A phenylalanine on a helical stretch of the target, with methionines and acidic residues nearby, is the most distinctive feature of this binding site. The target is an FeS cluster biogenesis domain-containing protein from Bdellovibrionota, and the binder is an antibody Fv. Every structure and binding effect here is predicted by computation, and none has been measured in a laboratory.

Target sequence: MSDSVIDRDRINTPQIQLEDEARNQLIMMWKFDPTLEDKVFRFSIDGKGCDGFDYACGFDVAHDEDFKVLVEGSENKFFAFDPFAARYMPFVQLDFKQDFQNNTEGFVVTNLAQTDFKGKFWRKDPTKELPLKGQQ

Starting design: VH: QVQLVQSGAEVKKPGASVKVSCKASGYTSKEQLIHWVRQAPGQRPEWMGWIFLNLPGRKYSQKFQDRVNLTRDTSASTVFMELINLRFEDTAIYYCIREEDENPWGQGTLVTVSS VL: EIVLTQSPLSLPVTLGQPASISCRSSQDLQTLKGNNFLNWFQQRPGQSPRRLIYKGSNRDSGVPDRFSGSGSGTDFTLRISRVEAEDIGVYYCMQLKELPLTFGQGTRLEIK

Structure prediction before any mutation:
């Protein structure tokens, strides 16, 4: 009862706006780091606050339930979303940014649909529900 | 043919830091991934991290991530490994390694930590 | 992290005789594509290591054909068909299946 299963058939595969810096970084990491050969690049939801969901991304093991998207410029490498992430991250932008002041760098994920899941009242919209098996 | 040339040996006191350079020379592609490993006396080599020479990416071993900083100077074809808060057990030979079809190791840099 | 166990740790050999070094992995080093991410290195006295074998069985350029690598998954072997004097040194296996990269304990090859 409390363990309802997400109905993947009612979730669209996400779309990714892949910036050139991120694409090049991904392709070169897969090319030169052999420990990534079997990995996907996962988008995930870490939590939520009043400003909407918090997002994360990184290389990860593939799962059977994943929604997969071929990475532009690769032959056989994929982005991955679990069904929950796929429902709430339908349009994402992935970039790679450097912070020269702090000598840090990393992938930056932005949910281009973030405003649809922001604030107190978005959960009342039935078009934004999480589809579950056995519901109509 | 690619060669990796490292900076010279160093003697440091506990609590100090060290910065080892590794210059790539010879015939090479633009994109190079450089690994850092160390080998303490009588012990197996130990991986510390990797850094791209001509791209921004880098990665750290979880064991070292709080004490190691990998940096690059692309115009000089050089990467650097800095290890802070040195301890006696950090005495080792530090190597840079190119990850490619040619897999050269640098000549090694002995870092000795003694009081 | 993946543990590599080499045997023997010390290997005295008569010149011209064969030598074999075993490397066992705590985890499967074969990828879904069938690649075995296990390399072999030679470290001569006073020198930096050099790669001999990559992906379990591929000999590097310039490595004499008396060196060969075999095995898959968790069990790997480096063979020297006829040991020569310049083969004295320590031999390491290393895995590249997962980070952190890890090495075997090393096998010291000596001439009797």
């Amino acid at each position: 009862m409390s363990d309802s299963v997400i109905d993947r058939d009612r979730i669209n595969t996400p779309q990714i706006q892949l910036e050139d810096e991120a694409r090049n970084q991904l392709i070169m990491m897969w090319k030169f780091d052999p420990t990534l050969e079997d990995k996907v690049f996962r988008f995930s939801i870490d939590g939520k606050g009043c400003d909407g969901f918090d997002y994360a991304c990184g290389f990860d093991v593939a799962h059977d339930e994943d929604f997969k998207v071929l990475v532009e410029g690769s032959e056989n490498k994929f982005f991955a979303f679990d069904p929950f992430a796929a429902r709430y991250m339908p349009f994402v932008q992935l970039d790679f940014k450097q912070d020269f002041q702090n000598n840090t760098e990393g992938f930056v994920v932005t949910n281009l649909a973030q405003t649809d899941f922001k604030g107190k009242f978005w959960r009342k919209d039935p078009t934004k529900e999480l589809p579950l098996k056995g519901q109509q | 043919q690619v060669q990796l040339v490292q900076s010279g040996a160093e003697v440091k006191k506990p609590g100090a830091s060290v910065k080892v350079s590794c210059k790539a020379s010879g015939y090479t592609s633009k994109e190079q991934l450089i690994h850092w490993v160390r080998q303490a006396p009588g012990q197996r080599p130990e991986w510390m991290g990797w850094i791209f020479l001509n791209l921004p990416g880098r990665k750290y071993s979880q064991k070292f991530q709080d004490r190691v900083n990998l940096t690059r100077d692309t115009s000089a074809s050089t990467v650097f490994m800095e290890l802070i808060n040195l301890r006696f057990e950090d005495t080792a030979i530090y190597y840079c390694i190119r990850e490619e079809d040619e897999n050269p190791w640098g000549q090694g840099t002995l870092v000795t930590v003694s009081s | 992290e993946i543990v590599l166990t080499q045997s023997p740790l010390s290997l005295p050999v008569t010149l011209g005789q064969p030598a074999s070094i075993s490397c066992r992995s705590s985890q499967d080093l074969q990828t879904l594509k069938g690649n075995n991410f296990l390399n072999w290195f030679q470290q001569r006295p006073g020198q930096s290591p050099r790669r001999l074998i990559y992906k379990g069985s591929n000999r590097d350029s310039g490595v004499p054909d008396r060196f060969s690598g075999s095995g898959s998954g968790t069990d790997f072997t480096l063979r020297i068909s006829r040991v020569e004097a310049e083969d004295i040194g320590v031999y390491y296996c290393m895995q590249l299946k997962e980070l952190p990269l890890t090495f075997g304990q090393g096998t010291r090859l000596e001439i009797k």

Numbering runs sequentially along each chain, rather than by an antibody scheme. Binder residues are marked VH or VL, and unmarked residues belong to the target. Each round edits the best design so far, called the reference, and is compared with it.

Q: In round 1, VH Glu100 in CDR-H3 rests against the target's Phe32. What does VH Glu100→Gly do?

A: Predicted affinity stays about level, and the starting design remains the reference. Glycine keeps no stable contact with the target, so the glutamate's packing seems to contribute little.

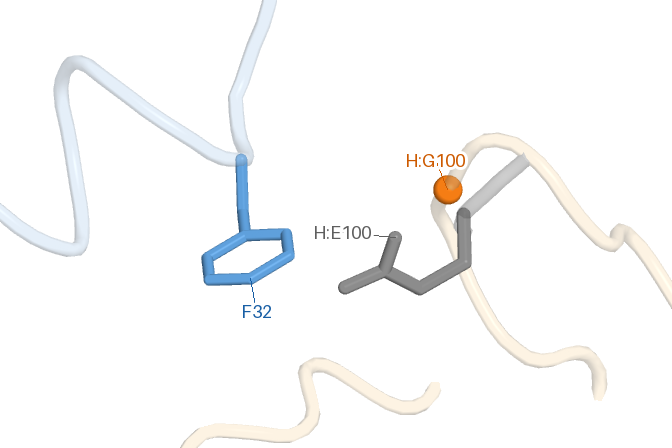
VH Glu100→Gly beside Phe32, with the old side chain in gray, the new one in orange and the target in blue. Throughout, dashed lines are the polar contacts of just the one model drawn; the discussion ignores those that don't recur across predictions.

Q: Its neighbor, VH Glu99, only grazes Phe32. How does VH Glu99→Gln fare in round 2?

A: It gives a better predicted binder, which becomes the reference. Glutamine lightly touches Phe32 and Pro34, and VH Pro56 gains packing on Glu105. A neutral amide may suit a surface bearing Asp33 and Glu37, though such light contacts explain little.

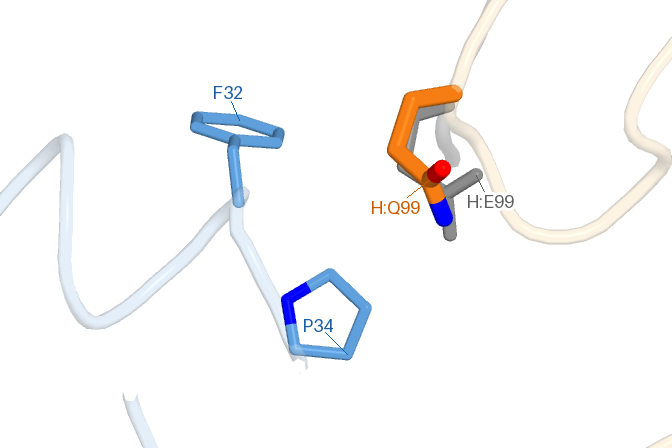
VH Glu99→Gln with the target's Phe32 and Pro34.

Q: VL Leu99 in CDR-L3 lies against Thr35. What follows from VL Leu99→Val in round 3?

A: Predicted affinity hardly moves, so the edit is dropped. Valine still reaches Thr35, suggesting that this contact does not need leucine's length. Elsewhere, VH Lys59 gains a salt bridge to Asp33.

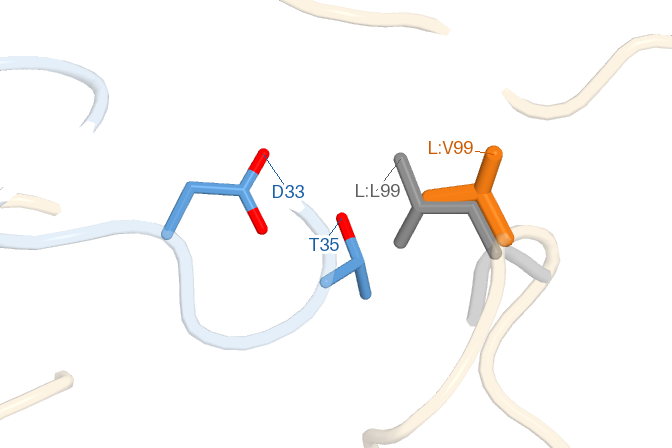
VL Leu99→Val with the target's Asp33 and Thr35.

Q: In CDR-H2, VH Phe52 covers Met28, Met29 and Phe32, while VH Lys59 brushes Met29. What happens when round 4 combines VH Phe52→Met and VH Lys59→Met?

A: Predicted affinity falls sharply, and the reference stands. The binder cannot be placed reliably on the target, so its new contacts are unknown. Losing the ring from a hydrophobic patch is a plausible cause, but either edit could be responsible.

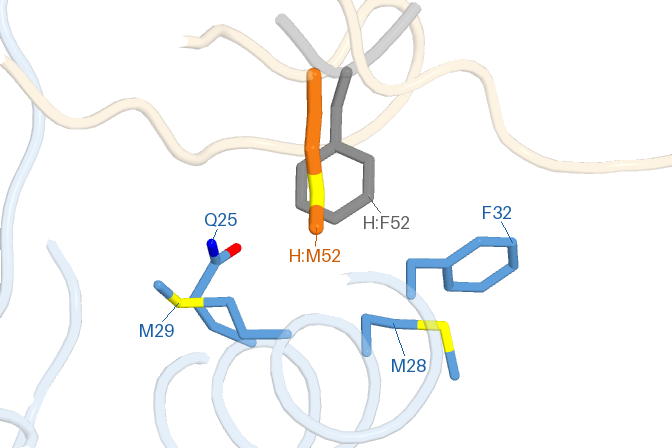
VH Phe52→Met with the target's Gln25, Met28, Met29 and Phe32.

Q: VH Glu31 in CDR-H1 also leans on Phe32. What does round 5 bring with VH Glu31→Pro?

A: Predicted affinity rises, and the edit is carried forward. Proline keeps the Phe32 contact. VH Arg58 gains a backbone hydrogen bond to Glu105, though VH Phe52 leaves Met28 and VH Pro56 leaves Glu105. An uncharged ring probably suits Phe32 better than a carboxylate does, and it may also stiffen the loop.

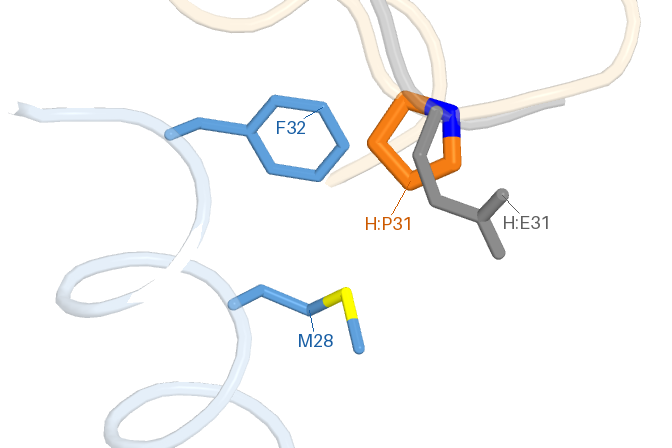
VH Glu31→Pro with the target's Met28 and Phe32.

Q: VH Pro56 in CDR-H2 sits on the strand residues Phe96 and Gln98, its backbone hydrogen-bonded to Gln25. What comes of VH Pro56→Tyr in round 6?

A: The result is a poorer predicted binder, so proline stays. Tyrosine keeps those contacts, reaches Glu105 and hydrogen-bonds to Gln98, but VH Leu33 loses Phe32 and VH Trp50 loses Met29. The larger residue may gain its own contacts by shifting the binder off the helical patch.

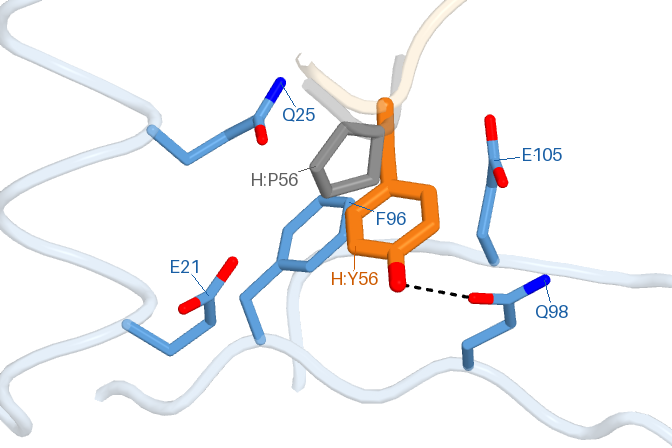
VH Pro56→Tyr with the target's Gln25, Phe96, Gln98 and Glu105.

Q: VH Leu33 in CDR-H1 contacts Phe32 and Asp33, and VL Lys97 in CDR-L3 skims Thr35 and Asp38. How do VH Leu33→Tyr and VL Lys97→Arg do in round 7?

A: Predicted affinity falls, and neither is kept. Tyrosine retains the packing and hydrogen-bonds to Asp33, while arginine forms a salt bridge with Asp38. These contacts do not explain the loss.

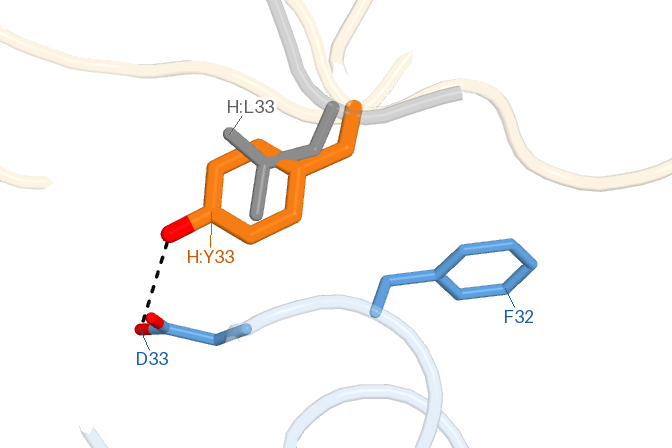
VH Leu33→Tyr with the target's Phe32 and Asp33.

Q: VH Leu55 in CDR-H2 touches Met28, and VL Leu99 still meets Thr35. What is the effect of VH Leu55→Met with VL Leu99→Ser in round 8?

A: This is a better predicted binder, and both edits enter the reference. Methionine spans Gln25 and Met28, while serine scarcely reaches Thr35. VH Phe52 regains Met28, and VH Trp50 hydrogen-bonds to Asp33. The flexible methionine may help seat CDR-H2, but neither edit can be credited alone.

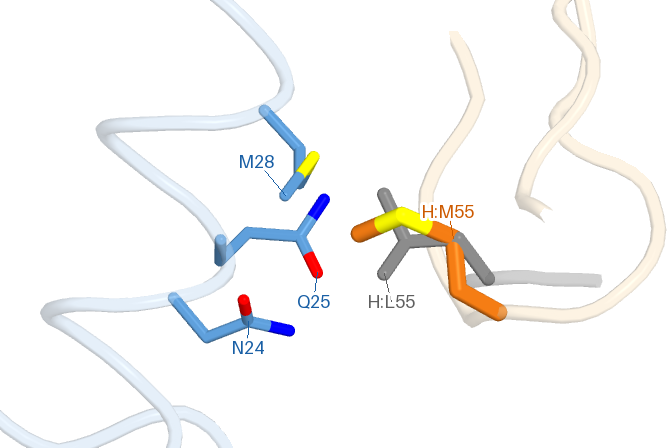
VH Leu55→Met with the target's Asn24, Gln25 and Met28.

Q: VH Gln99 now rests on Pro34, and VH Glu100 on Phe32. What if round 9 swaps them, through VH Gln99→Glu and VH Glu100→Gln?

A: Predicted affinity is much the same, and the reference holds. VH Glu99 has no lasting contact, while VH Gln100 stays on Phe32. The unchanged net charge may matter, although removing an acid in round 1 brings no gain, so charge alone is an incomplete explanation.

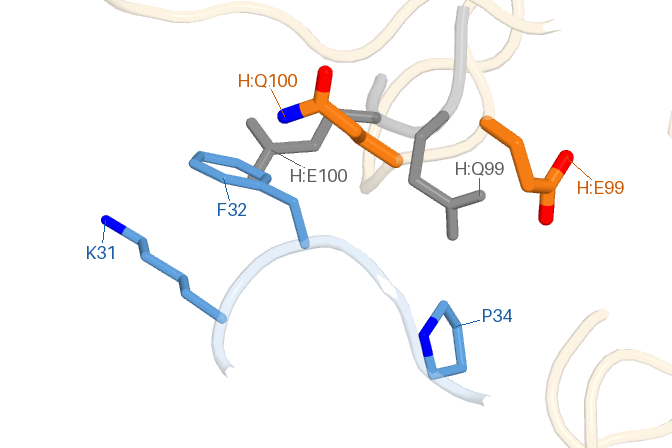
VH Gln99→Glu and VH Glu100→Gln with the target's Lys31, Phe32 and Pro34.

Q: Round 10 returns to VH Phe52, which lies across Met28, Met29 and Phe32. What does VH Phe52→Leu do?

A: Predicted affinity falls, so phenylalanine is retained. Leucine holds Phe32 but loses both methionines. Hydrophobicity alone is apparently not enough, and the ring's breadth probably matters.

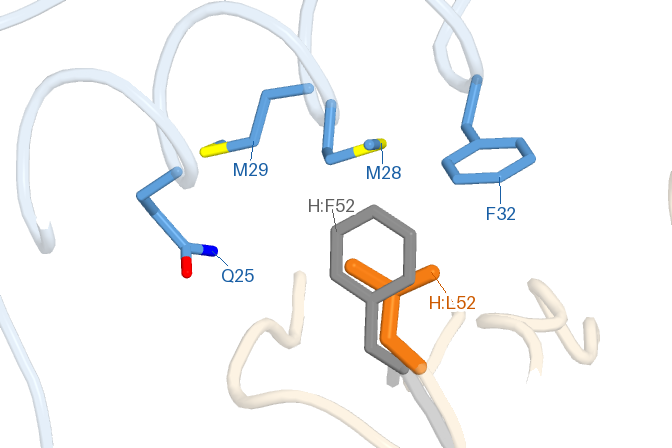
VH Phe52→Leu with the target's Gln25, Met28, Met29 and Phe32.

Q: VH Pro56 meets Gln25, Phe96 and Gln98. Nearby, VH Arg58 lies against Glu105, forms a salt bridge with it and hydrogen-bonds to the Asn103 backbone. Where do VH Pro56→Gly and VH Arg58→Lys lead in round 11?

A: They give a comparable predicted binder and are not adopted. Glycine keeps only the backbone bond to Gln25, and lysine only the packing on Glu105. The lost strand contacts may be dispensable, or the edits may offset each other.

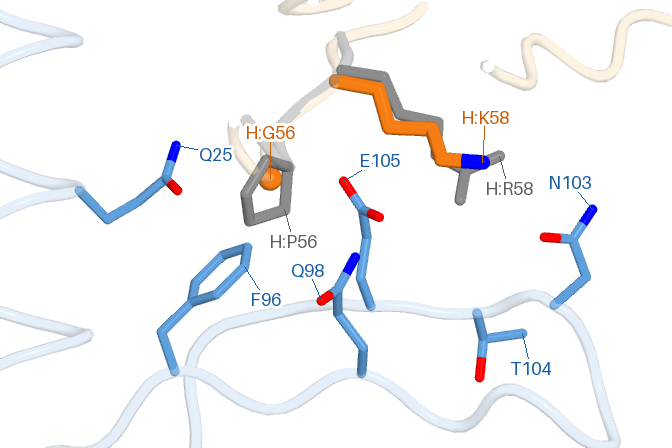
VH Pro56→Gly and VH Arg58→Lys with the target's Gln25, Phe96, Gln98, Asn103 and Glu105.

Q: With VH Phe52 still over Met28, Met29 and Phe32, how does VH Phe52→Asn fare in round 12?

A: It makes a poorer predicted binder and is discarded. Asparagine just grazes Met28, and VH Met55 loses Gln25 and Met28. A small polar group seems unable to cover this nonpolar patch.

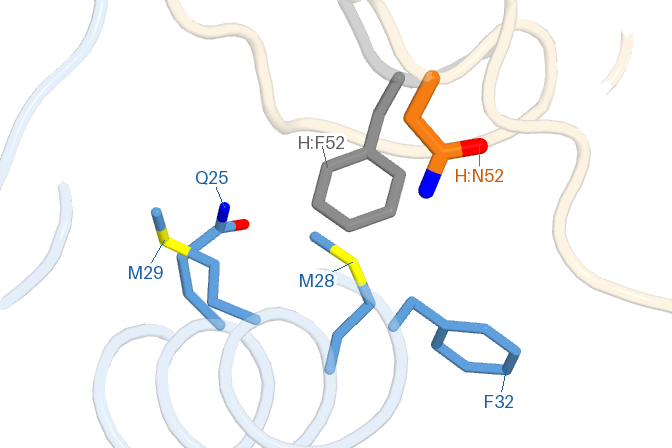
VH Phe52→Asn with the target's Gln25, Met28, Met29 and Phe32.

Q: VL Phe37 in CDR-L1 presses on Pro34 and Glu37. What results from VL Phe37→Leu in round 13?

A: There is little change in predicted affinity, and the reference stays. Leucine keeps Pro34 and loses Glu37, while VL Lys33 is no longer close to the like-charged Lys77. An aromatic ring appears optional here.

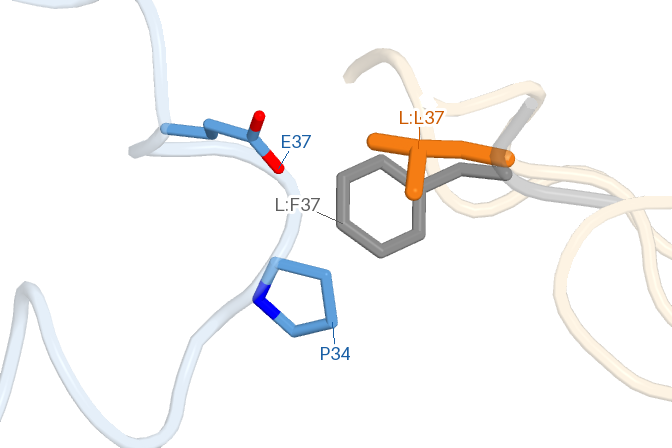
VL Phe37→Leu with the target's Pro34 and Glu37.

Q: VH Leu33 sits against Phe32 and Asp33, and VL Ser99 brushes Thr35. What happens with VH Leu33→Ser and VL Ser99→Glu in round 14?

A: The design is a far poorer predicted binder, and both edits are dropped. Serine hardly reaches Phe32, while glutamate meets Thr35 but brings its negative charge near Asp33. Lost packing and repulsion could both contribute.

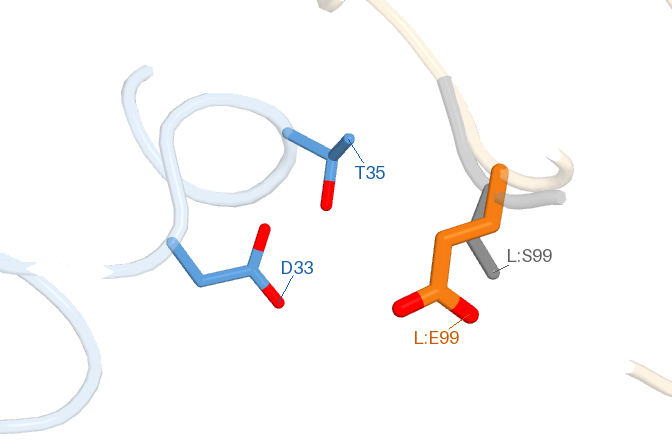
VL Ser99→Glu with the target's Asp33 and Thr35.

Q: VH Arg58 engages Asn103 and Glu105, while VL Leu32 in CDR-L1 holds Asp38 through packing and a backbone hydrogen bond. What do VH Arg58→Trp and VL Leu32→Ile do in round 15?

A: Predicted affinity falls, leaving the reference unchanged. Isoleucine preserves the Asp38 contacts. Tryptophan lies on Glu105 without arginine's polar bonds, and VH Trp50 loses its Met29 contact and its hydrogen bond to Asp33. The new bulk may disturb CDR-H2, though the edits are not tested separately.

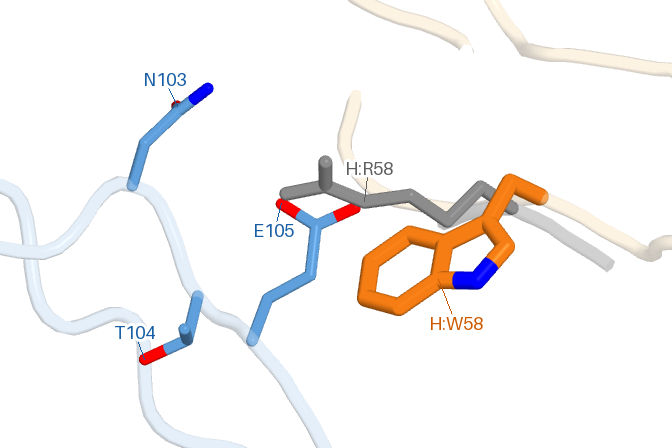
VH Arg58→Trp with the target's Asn103, Thr104 and Glu105.

The best design overall comes from round 8 and carries VH Glu31→Pro, VH Leu55→Met, VH Glu99→Gln and VL Leu99→Ser. It is a far better predicted binder than the start, with a confidently modelled interface.

Final design: VH: QVQLVQSGAEVKKPGASVKVSCKASGYTSKPQLIHWVRQAPGQRPEWMGWIFLNMPGRKYSQKFQDRVNLTRDTSASTVFMELINLRFEDTAIYYCIRQEDENPWGQGTLVTVSS VL: EIVLTQSPLSLPVTLGQPASISCRSSQDLQTLKGNNFLNWFQQRPGQSPRRLIYKGSNRDSGVPDRFSGSGSGTDFTLRISRVEAEDIGVYYCMQLKESPLTFGQGTRLEIK

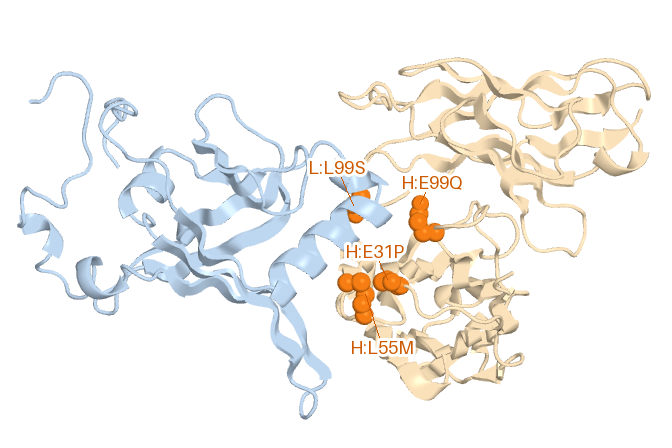
The whole final complex, with the target in pale blue, the binder in pale orange and the side chains that differ from the start as orange spheres.

The predictions favor a binder that covers the target's Met28, Met29 and Phe32 with an aromatic ring at VH position 52, supported by VH Leu33, VH Trp50 and VH Met55. They prefer proline to glutamate at VH position 31, and glutamine at VH position 99 when VH Glu100 is present. Around this core, VH Arg58 and VH Lys59 pair with Glu105 and Asp33, while CDR-L1 meets Pro34, Glu37 and Asp38. VH position 100 and VL position 37 tolerate smaller residues.

The predictions disfavor leucine or asparagine at VH position 52 and a bulky tyrosine at VH position 56. Less certainly, because those edits come in pairs, they also argue against serine or tyrosine at VH position 33, tryptophan at VH position 58, and an acid at VL position 99 beside the target's Asp33.